# Side-chain swaps in a nanobody against a Prunus S-protein homolog

The target is an S-protein homolog from Prunus.

Target sequence: MRQLFYFVLFLSLAFGPRSCFGFWPGKKHFVRIKNELSTQQLNYHCESDMDDLGDRILAPHQEWEFKFRASFDTYFQCSMWYANFIVTFDVFYPSDAFMDRCGGVHCIWRTQESGIYLFHIKTGEWEKMYDWGTRT

Starting nanobody sequence: QLQLVESGGGLVQPGGSLRLSCEASGFTYKRSLTAWYRQAPGKQRELVAFIISSGFTNYADSVKGRFTISRDNAKNTVYLQMNSLRPEDTAIYYCAKYVIVDGRYALEYWGKGTPVTVSS

Predicted starting complex, target first:
């Protein structure tokens, strides 16, 4: 009885509610930025404490991707702007909750005039994450 | 809570200079962007310049080469040095700060503005 109880409890813990994709230290992660502004170029600058990815521009409907091995202190912040609109946020941070929102190790962002969206790779849905800063 | 106070505005002749200050007080955020905006009477508020935590800066075309944004982290202050001022620079200048909290919440803070008048 006690041994069977431990076995059943162990199996329940081993097969408990399946969590979404979580952060995996040392595993390769990917961030993609897609410009879905209707006519405007997207200006952006991404960086971490260790890496500066430089000033960049995306034409409408173009995308750019970068990859890295993450640790528990890996953050990538991007600042994005066009015309008078600006936003800054972490396109990656080491959180199980954030990785669940990406649906895996690929975090795919889309910019539109209406806001900044994150793609969930398992559900195929876009979630609005941020509004553009100050439009006047 | 974060508060922003602008200062350094005033009346100046064309070709003159002013230095605006944006002092932040309260909770300090590691990852942020500070921007200067301006609004002239009867016009929409427009982005003038910004600086991010790494020191990267950007300027509106109308002020490039005349305005310089900088920061003093020890004082939690961002500056806008305005040189070669023109009547078209007449506006209320606003400091804004954009921060990310735990990666889910983008917070936007604004100062009350400091007026700048450029007239002969």
């Amino acid at each position: 009885m006690r041994q069977l109880f431990y076995f059943v409890l162990f199996l329940s813990l081993a097969f408990g509610p399946r969590s979404c994709f979580g952060f995996w230290p040392g595993k390769k992660h990917f961030v993609r930025i897609k410009n879905e502004l209707s006519t405007q170029q997207l200006n952006y600058h991404c960086e971490s404490d260790m890496d500066d990815l430089g000033d960049r521009i995306l034409a409408p409907h173009q995308e750019w991707e970068f990859k890295f091995r993450a640790s528990f202190d890996t953050y990538f912040q991007c600042s994005m702007w066009y015309a008078n609109f600006i936003v800054t946020f972490d396109v990656f941070y080491p959180s199980d909750a954030f990785m669940d929102r990406c649906g895996g190790v690929h975090c795919i962002w889309r910019t539109q005039e209406s806001g900044i969206y994150l793609f969930h790779i398992k559900t195929g849905e876009w979630e609005k994450m941020y509004d553009w800063g100050t439009r006047t | 809570q974060l508060q922003l106070v602008e200062s350094g505005g005033g009346l100046v002749q064309p070709g003159g200079s002013l230095r605006l200050s944006c002092e932040a007080s309260g909770f300090t955020y590691k990852r942020s962007l500070t921007a200067w905006y301006r609004q002239a009477p009867g016009k929409q508020r427009e982005l003038v310049a910004f600086i991010i935590s790494s020191g990267f800066t950007n300027y509106a075309d109308s002020v490039k080469g005349r305005f310089t944004i900088s920061r003093d982290n020890a004082k939690n202050t961002v500056y806008l040095q305005m040189n070669s001022l023109r009547p078209e620079d007449t506006a209320i200048y606003y400091c804004a700060k954009y921060v990310i909290v735990d990666g889910r919440y983008a917070l936007e803070y604004w100062g009350k503005g400091t007026p700048v008048t450029v007239s002969s």

All structures and outcomes described here are computational predictions for the binding interface, not measurements.

## 1. N58F+R104P

With N58F in CDR2 and R104P in CDR3, the design ranks far higher and becomes the template for further swaps. Phe58 keeps the asparagine's contact with target Trp81 but offers an aromatic face. Pro104 removes a positive charge near target Arg101 and makes a backbone hydrogen bond to target Tyr130. Better packing and relief of repulsion are both plausible, and their shares cannot be separated.

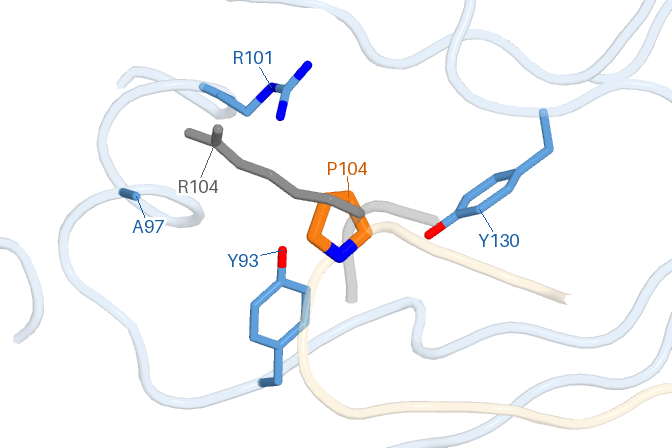
R104P, with the old side chain in gray, the new in orange, and target Tyr93, Ala97, Arg101 and Tyr130 in blue. Only one of the repeated predictions is pictured each time, with dashes for its possible hydrogen bonds; the text follows the consensus of the predictions, so the two can differ.

## 2. S54D+F56H

The CDR2 pair S54D+F56H ranks far lower. In the template, Ser54 hydrogen-bonds to target Glu47, and Phe56 lies against target His45, Asp55 and Trp81. The variant has no reliably predicted binding mode. Aspartate may repel Glu47, and histidine offers less hydrophobic surface.

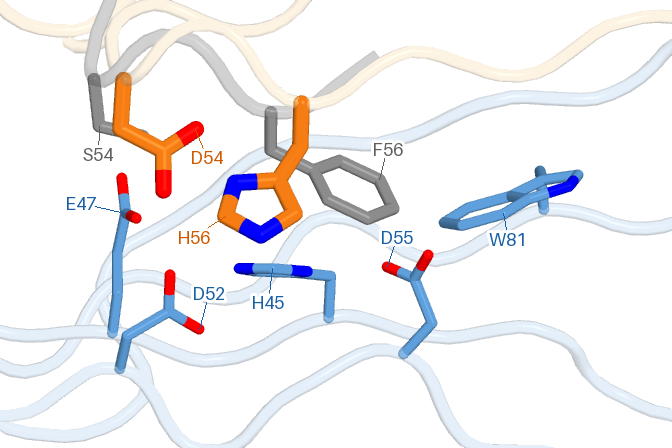
S54D+F56H with target His45, Glu47, Asp55 and Trp81.

## 3. I100D

The predicted effect of I100D, in CDR3, is strongly negative. Ile100 rests on target strand residues Gln77, Thr88 and Phe89, whereas the aspartate variant cannot be placed with confidence. Burying a charge here is probably costly.

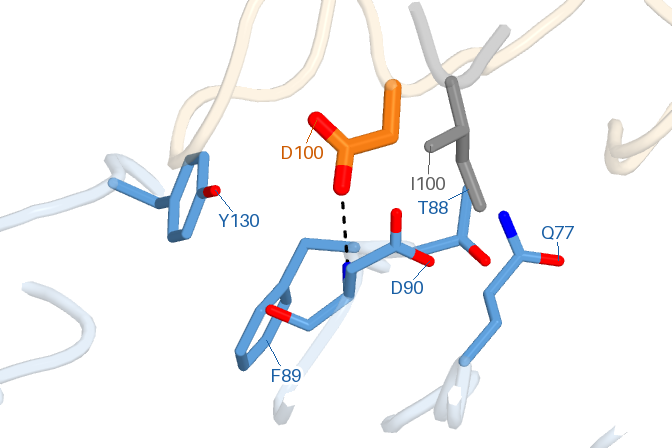
I100D among target Gln77, Thr88, Phe89 and Asp90.

## 4. I100M

I100M also ranks far below the template. Methionine keeps target Thr88 and Phe89 but trades Gln77 for Asp90, and binder Tyr37 loses its packing against target Asn84. Hydrophobicity alone seems insufficient, and a branched shape may matter.

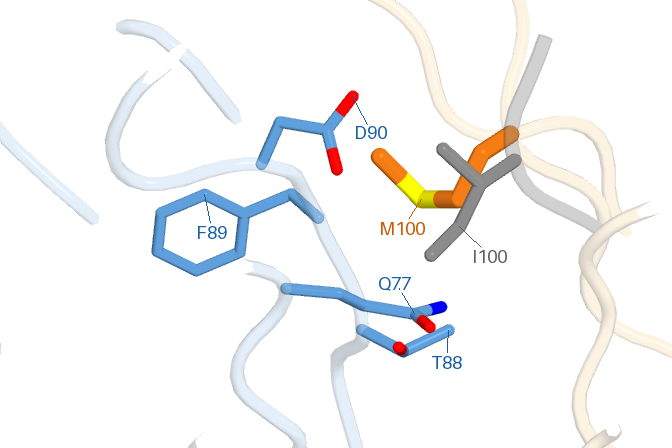
I100M beside target Gln77, Thr88, Phe89 and Asp90.

## 5. I52Q+E108K

Combining I52Q in CDR2 with E108K in CDR3 makes predicted affinity fall steeply. Ile52 only grazes target His45, Glu47 and Ser79, while Glu108 sits against target Gly133. No dependable complex emerges, and these modest contacts do not explain so large a loss.

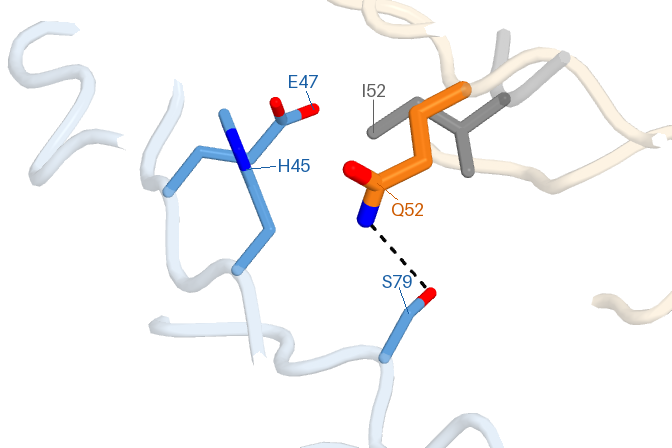
I52Q near target His45, Glu47 and Ser79.

## 6. F56S

The modelled interface deteriorates sharply with F56S. Serine loses the ring's contact with target Trp81 and scarcely reaches His45 and Asp55. Other contacts shift without compensating, which suggests that this CDR2 position needs a larger side chain.

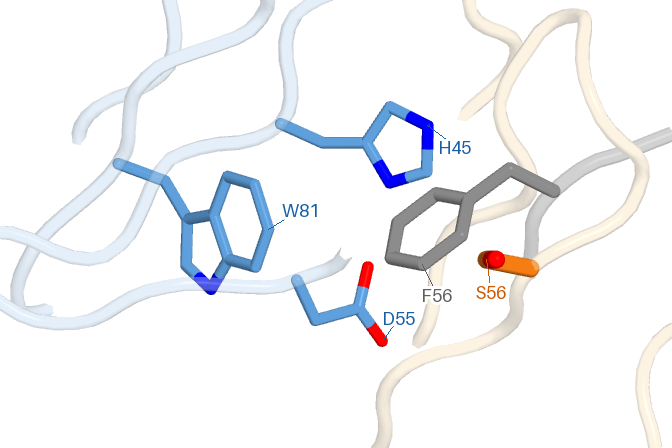
F56S opposite target His45, Asp55 and Trp81.

## 7. F56Y+Y98Q

Predicted affinity rises with F56Y+Y98Q, and both swaps enter the template. Tyr56 preserves the ring's packing and adds a hydrogen bond to target Asp55. In CDR3, Tyr98 only brushes the target, whereas Gln98 hydrogen-bonds to the backbone of target Ile86 and Thr88. An amide suits exposed strand backbone because it both donates and accepts hydrogen bonds. Either swap could supply the gain.

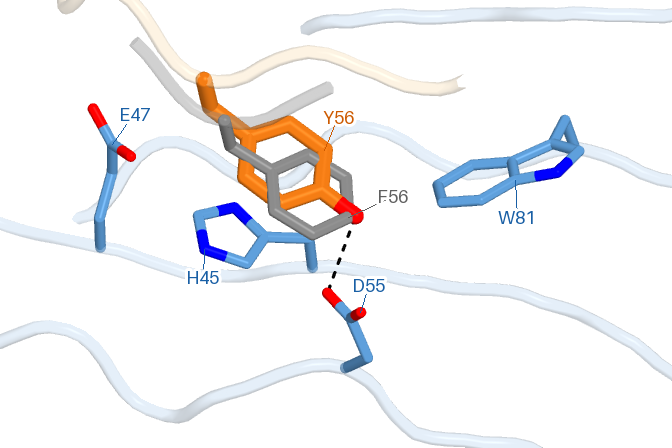
F56Y with target His45, Glu47, Asp55 and Trp81.

## 8. Y56F+Y105R

Y56F+Y105R leaves the ranking essentially unchanged, so the template stands. Phe56 retains the packing but gives up the bond to target Asp55, and CDR3 residue 105 stays at the margin near target Tyr130. The Tyr56 hydroxyl thus appears dispensable, pointing to Gln98 for the previous gain, unless Arg105 masks a loss.

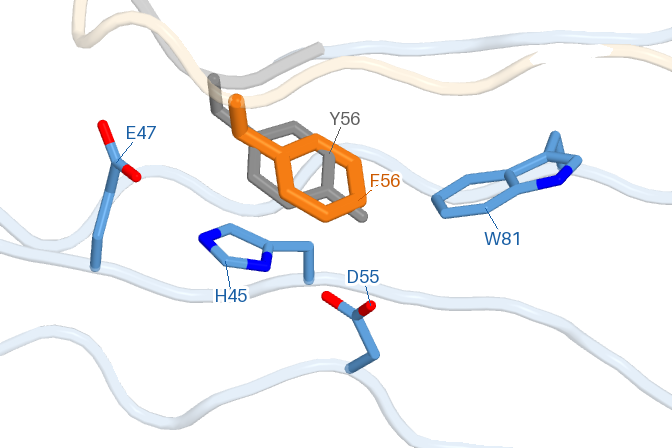
Y56F with target His45, Glu47, Asp55 and Trp81.

## 9. L33I+Y56M

Pairing L33I in CDR1 with Y56M has a strongly negative predicted effect. Leu33 normally packs against target Ile86 and Thr88, but the variant's placement is uncertain. Isoleucine branches closer to the backbone and methionine lacks tyrosine's flat ring, so either could spoil the fit.

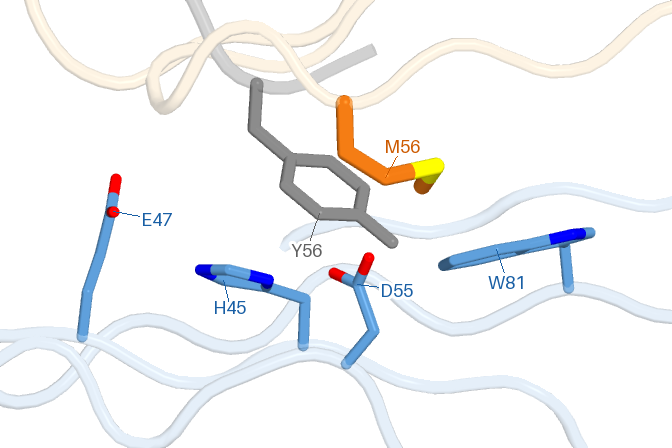
Y56M near target His45, Glu47, Asp55 and Trp81.

## 10. L33Y

On its own, L33Y ranks far lower. No trustworthy arrangement of the complex is found. The space leucine occupies against target Ile86 and Thr88 probably cannot accommodate a bulky ring with a polar tip.

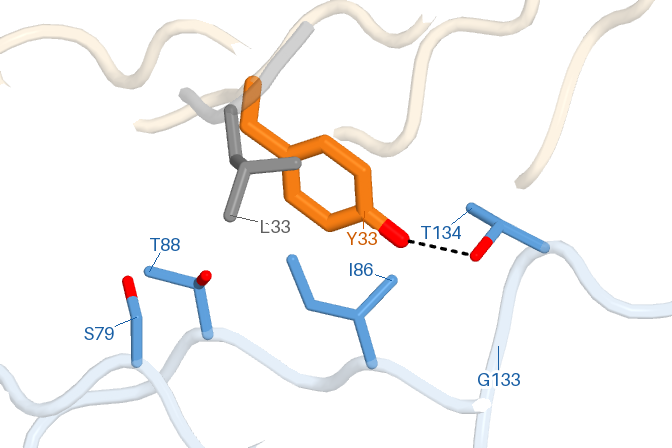
L33Y beside target Ser79, Ile86 and Thr88.

## 11. S54H+Y56T

Predicted affinity falls sharply with S54H+Y56T. With no credible binding geometry, the cause is tentative. Histidine may crowd the spot where Ser54 bonds to target Glu47, and threonine may be too short to replace the ring against target Trp81.

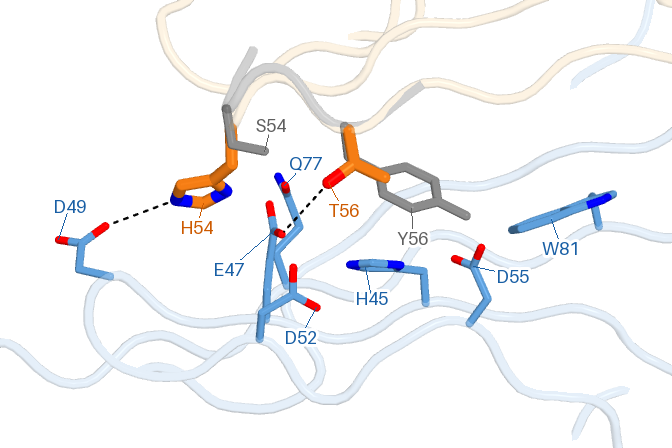
S54H+Y56T with target His45, Glu47, Asp55 and Trp81.

## 12. Y56R

Y56R ranks about level with the template and is not carried forward. Arginine loses the contact with target Trp81 but still lies against His45, and forms salt bridges with target Asp52 and Asp55. Neighbouring CDR2 residues also gain contacts. Charge pairing at this acidic patch apparently offsets the missing ring.

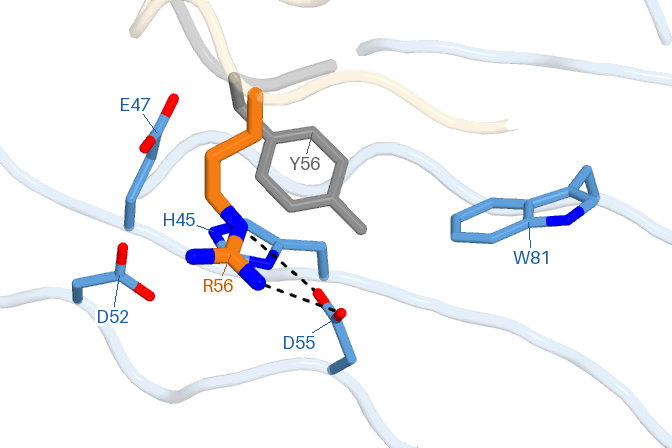
Y56R among target His45, Asp52, Asp55 and Trp81.

## 13. A106I

The modelled interface improves with A106I in CDR3, giving a new template. Alanine touches only target Tyr130, while isoleucine reaches Phe89 as well, plausibly filling hydrophobic space beside the two rings. Binder Ile100 also gains contact with target Asp90, and binder Trp110 with target Arg135.

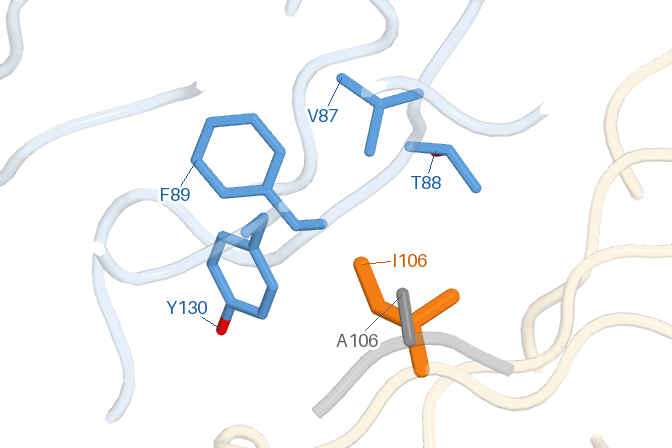
A106I beside target Val87, Thr88, Phe89 and Tyr130.

## 14. F50K

With F50K in CDR2, the design ranks far lower. Phe50 covers target Trp81 and Ile86, and the lysine variant finds no convincing position on the target. A charged, flexible chain is probably a poor partner for this nonpolar surface.

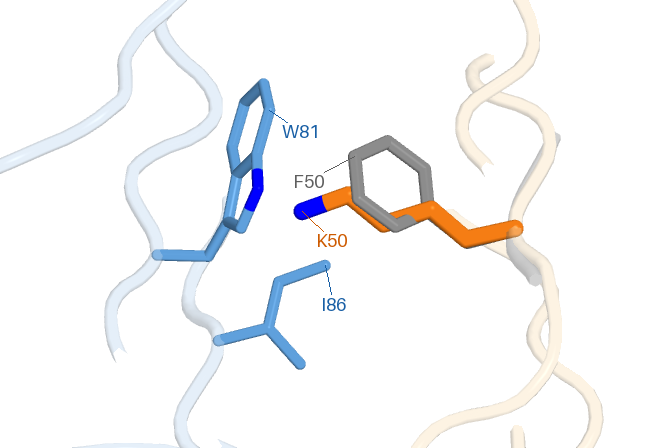
F50K laid onto the template's pose, with target Trp81 and Ile86.

## 15. Q98R+G103V

The CDR3 swaps Q98R+G103V bring a large fall in predicted affinity. The template bonds Gln98 to the target's strand backbone and the Gly103 backbone to target Tyr130, while the variant yields no reliable complex. Arginine may be too long, or valine may restrict a loop shape that glycine allows.

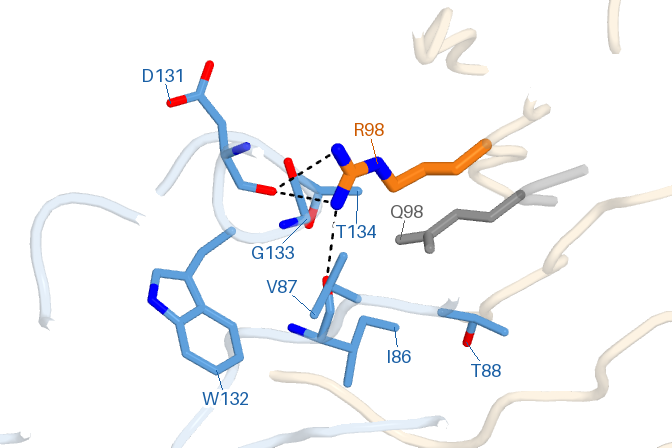
Q98R near target Ile86, Thr88, Gly133 and Thr134.

## 16. F58I+I106T

For F58I+I106T, the predicted effect is negative. Ile58 still meets target Trp81, though without an aromatic face. Thr106 exchanges packing against target Phe89 and Tyr130 for a hydrogen bond to the backbone of target Thr88. That bond seems not to repay what the two swaps give up.

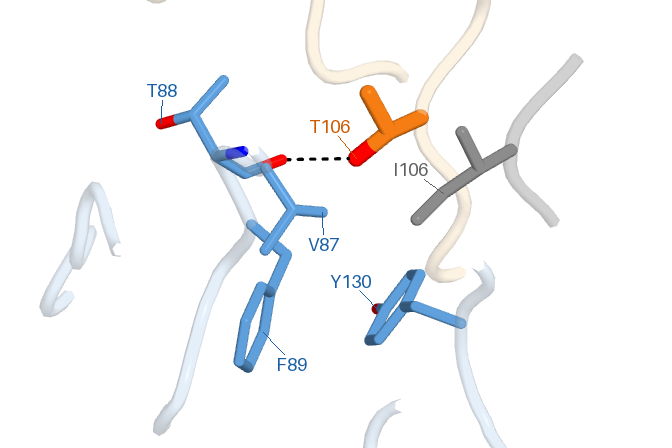
I106T with target Val87, Thr88, Phe89 and Tyr130.

## 17. Y56Q+E108D

Under Y56Q+E108D, the modelled interface deteriorates greatly. Gln56 only skims target His45 and Asp55, and the shorter Asp108 loses glutamate's contacts with target Gly133 and Thr134. Binder Trp110 also parts from target Arg135. Losses at both sites may contribute.

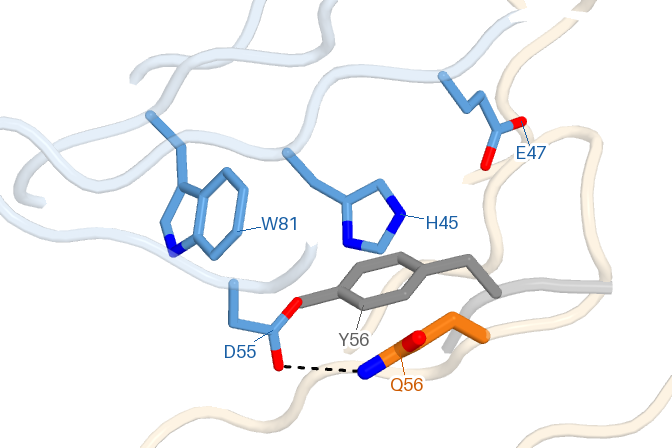
Y56Q opposite target His45, Glu47, Asp55 and Trp81.

## 18. Y56A+I100L

Y56A+I100L ranks lower than the template. Ala56 keeps just a faint contact with target His45, while Leu100 retains target Gln77, Thr88 and Phe89 but loses Asp90. New packing by binder Leu47 and Ile52 may cushion the loss, though the contacts do not clearly explain why it is milder than with F56S.

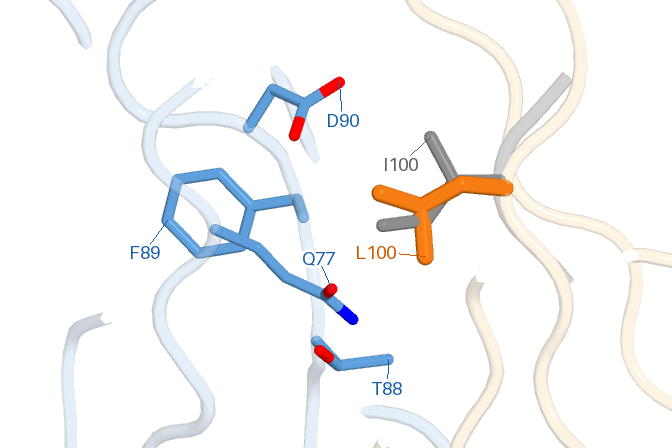
I100L beside target Gln77, Thr88, Phe89 and Asp90.

## What the target wants from a binder

The best design is the template from trial 13, carrying F56Y+N58F+Y98Q+R104P+A106I. It ranks far higher than the start, and its interface is predicted with confidence.

Final sequence: QLQLVESGGGLVQPGGSLRLSCEASGFTYKRSLTAWYRQAPGKQRELVAFIISSGYTFYADSVKGRFTISRDNAKNTVYLQMNSLRPEDTAIYYCAKQVIVDGPYILEYWGKGTPVTVSS

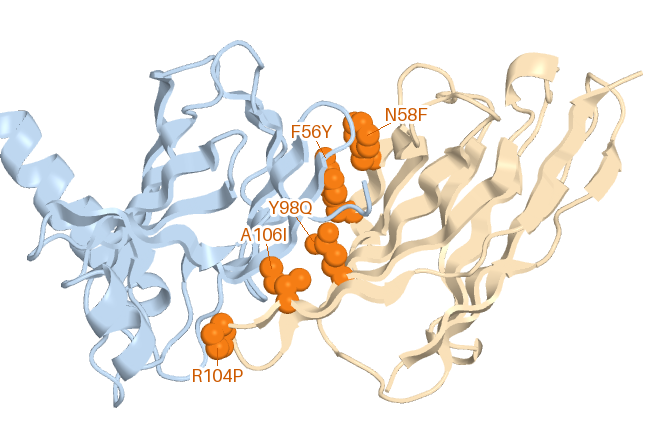
The final complex, with the target in pale blue, the binder in pale orange, and side chains that differ from the start as orange spheres.

The predictions favor closely fitted hydrophobic side chains over the target's Trp81, Ile86, Thr88 and Phe89. On the binder, single swaps support leucine at 33, phenylalanine at 50, and isoleucine at 100 and 106. Position 56 does best with tyrosine or phenylalanine, or with arginine reaching the target's aspartates.

Paired swaps give less direct support for Phe58, Pro104 and Glu108, and for hydrogen bonds from Ser54, Gln98 and the Gly103 backbone. The binder's Arg31 salt bridge to target Asp90 and its framework bonds to target Asn84 appear in both starting and final designs, but are not tested directly.

The predictions disfavor lysine at 50, aspartate or methionine at 100, a bulky ring at 33 and a short side chain at 56. More tentatively, they argue against placing like charges beside target Glu47 or Arg101.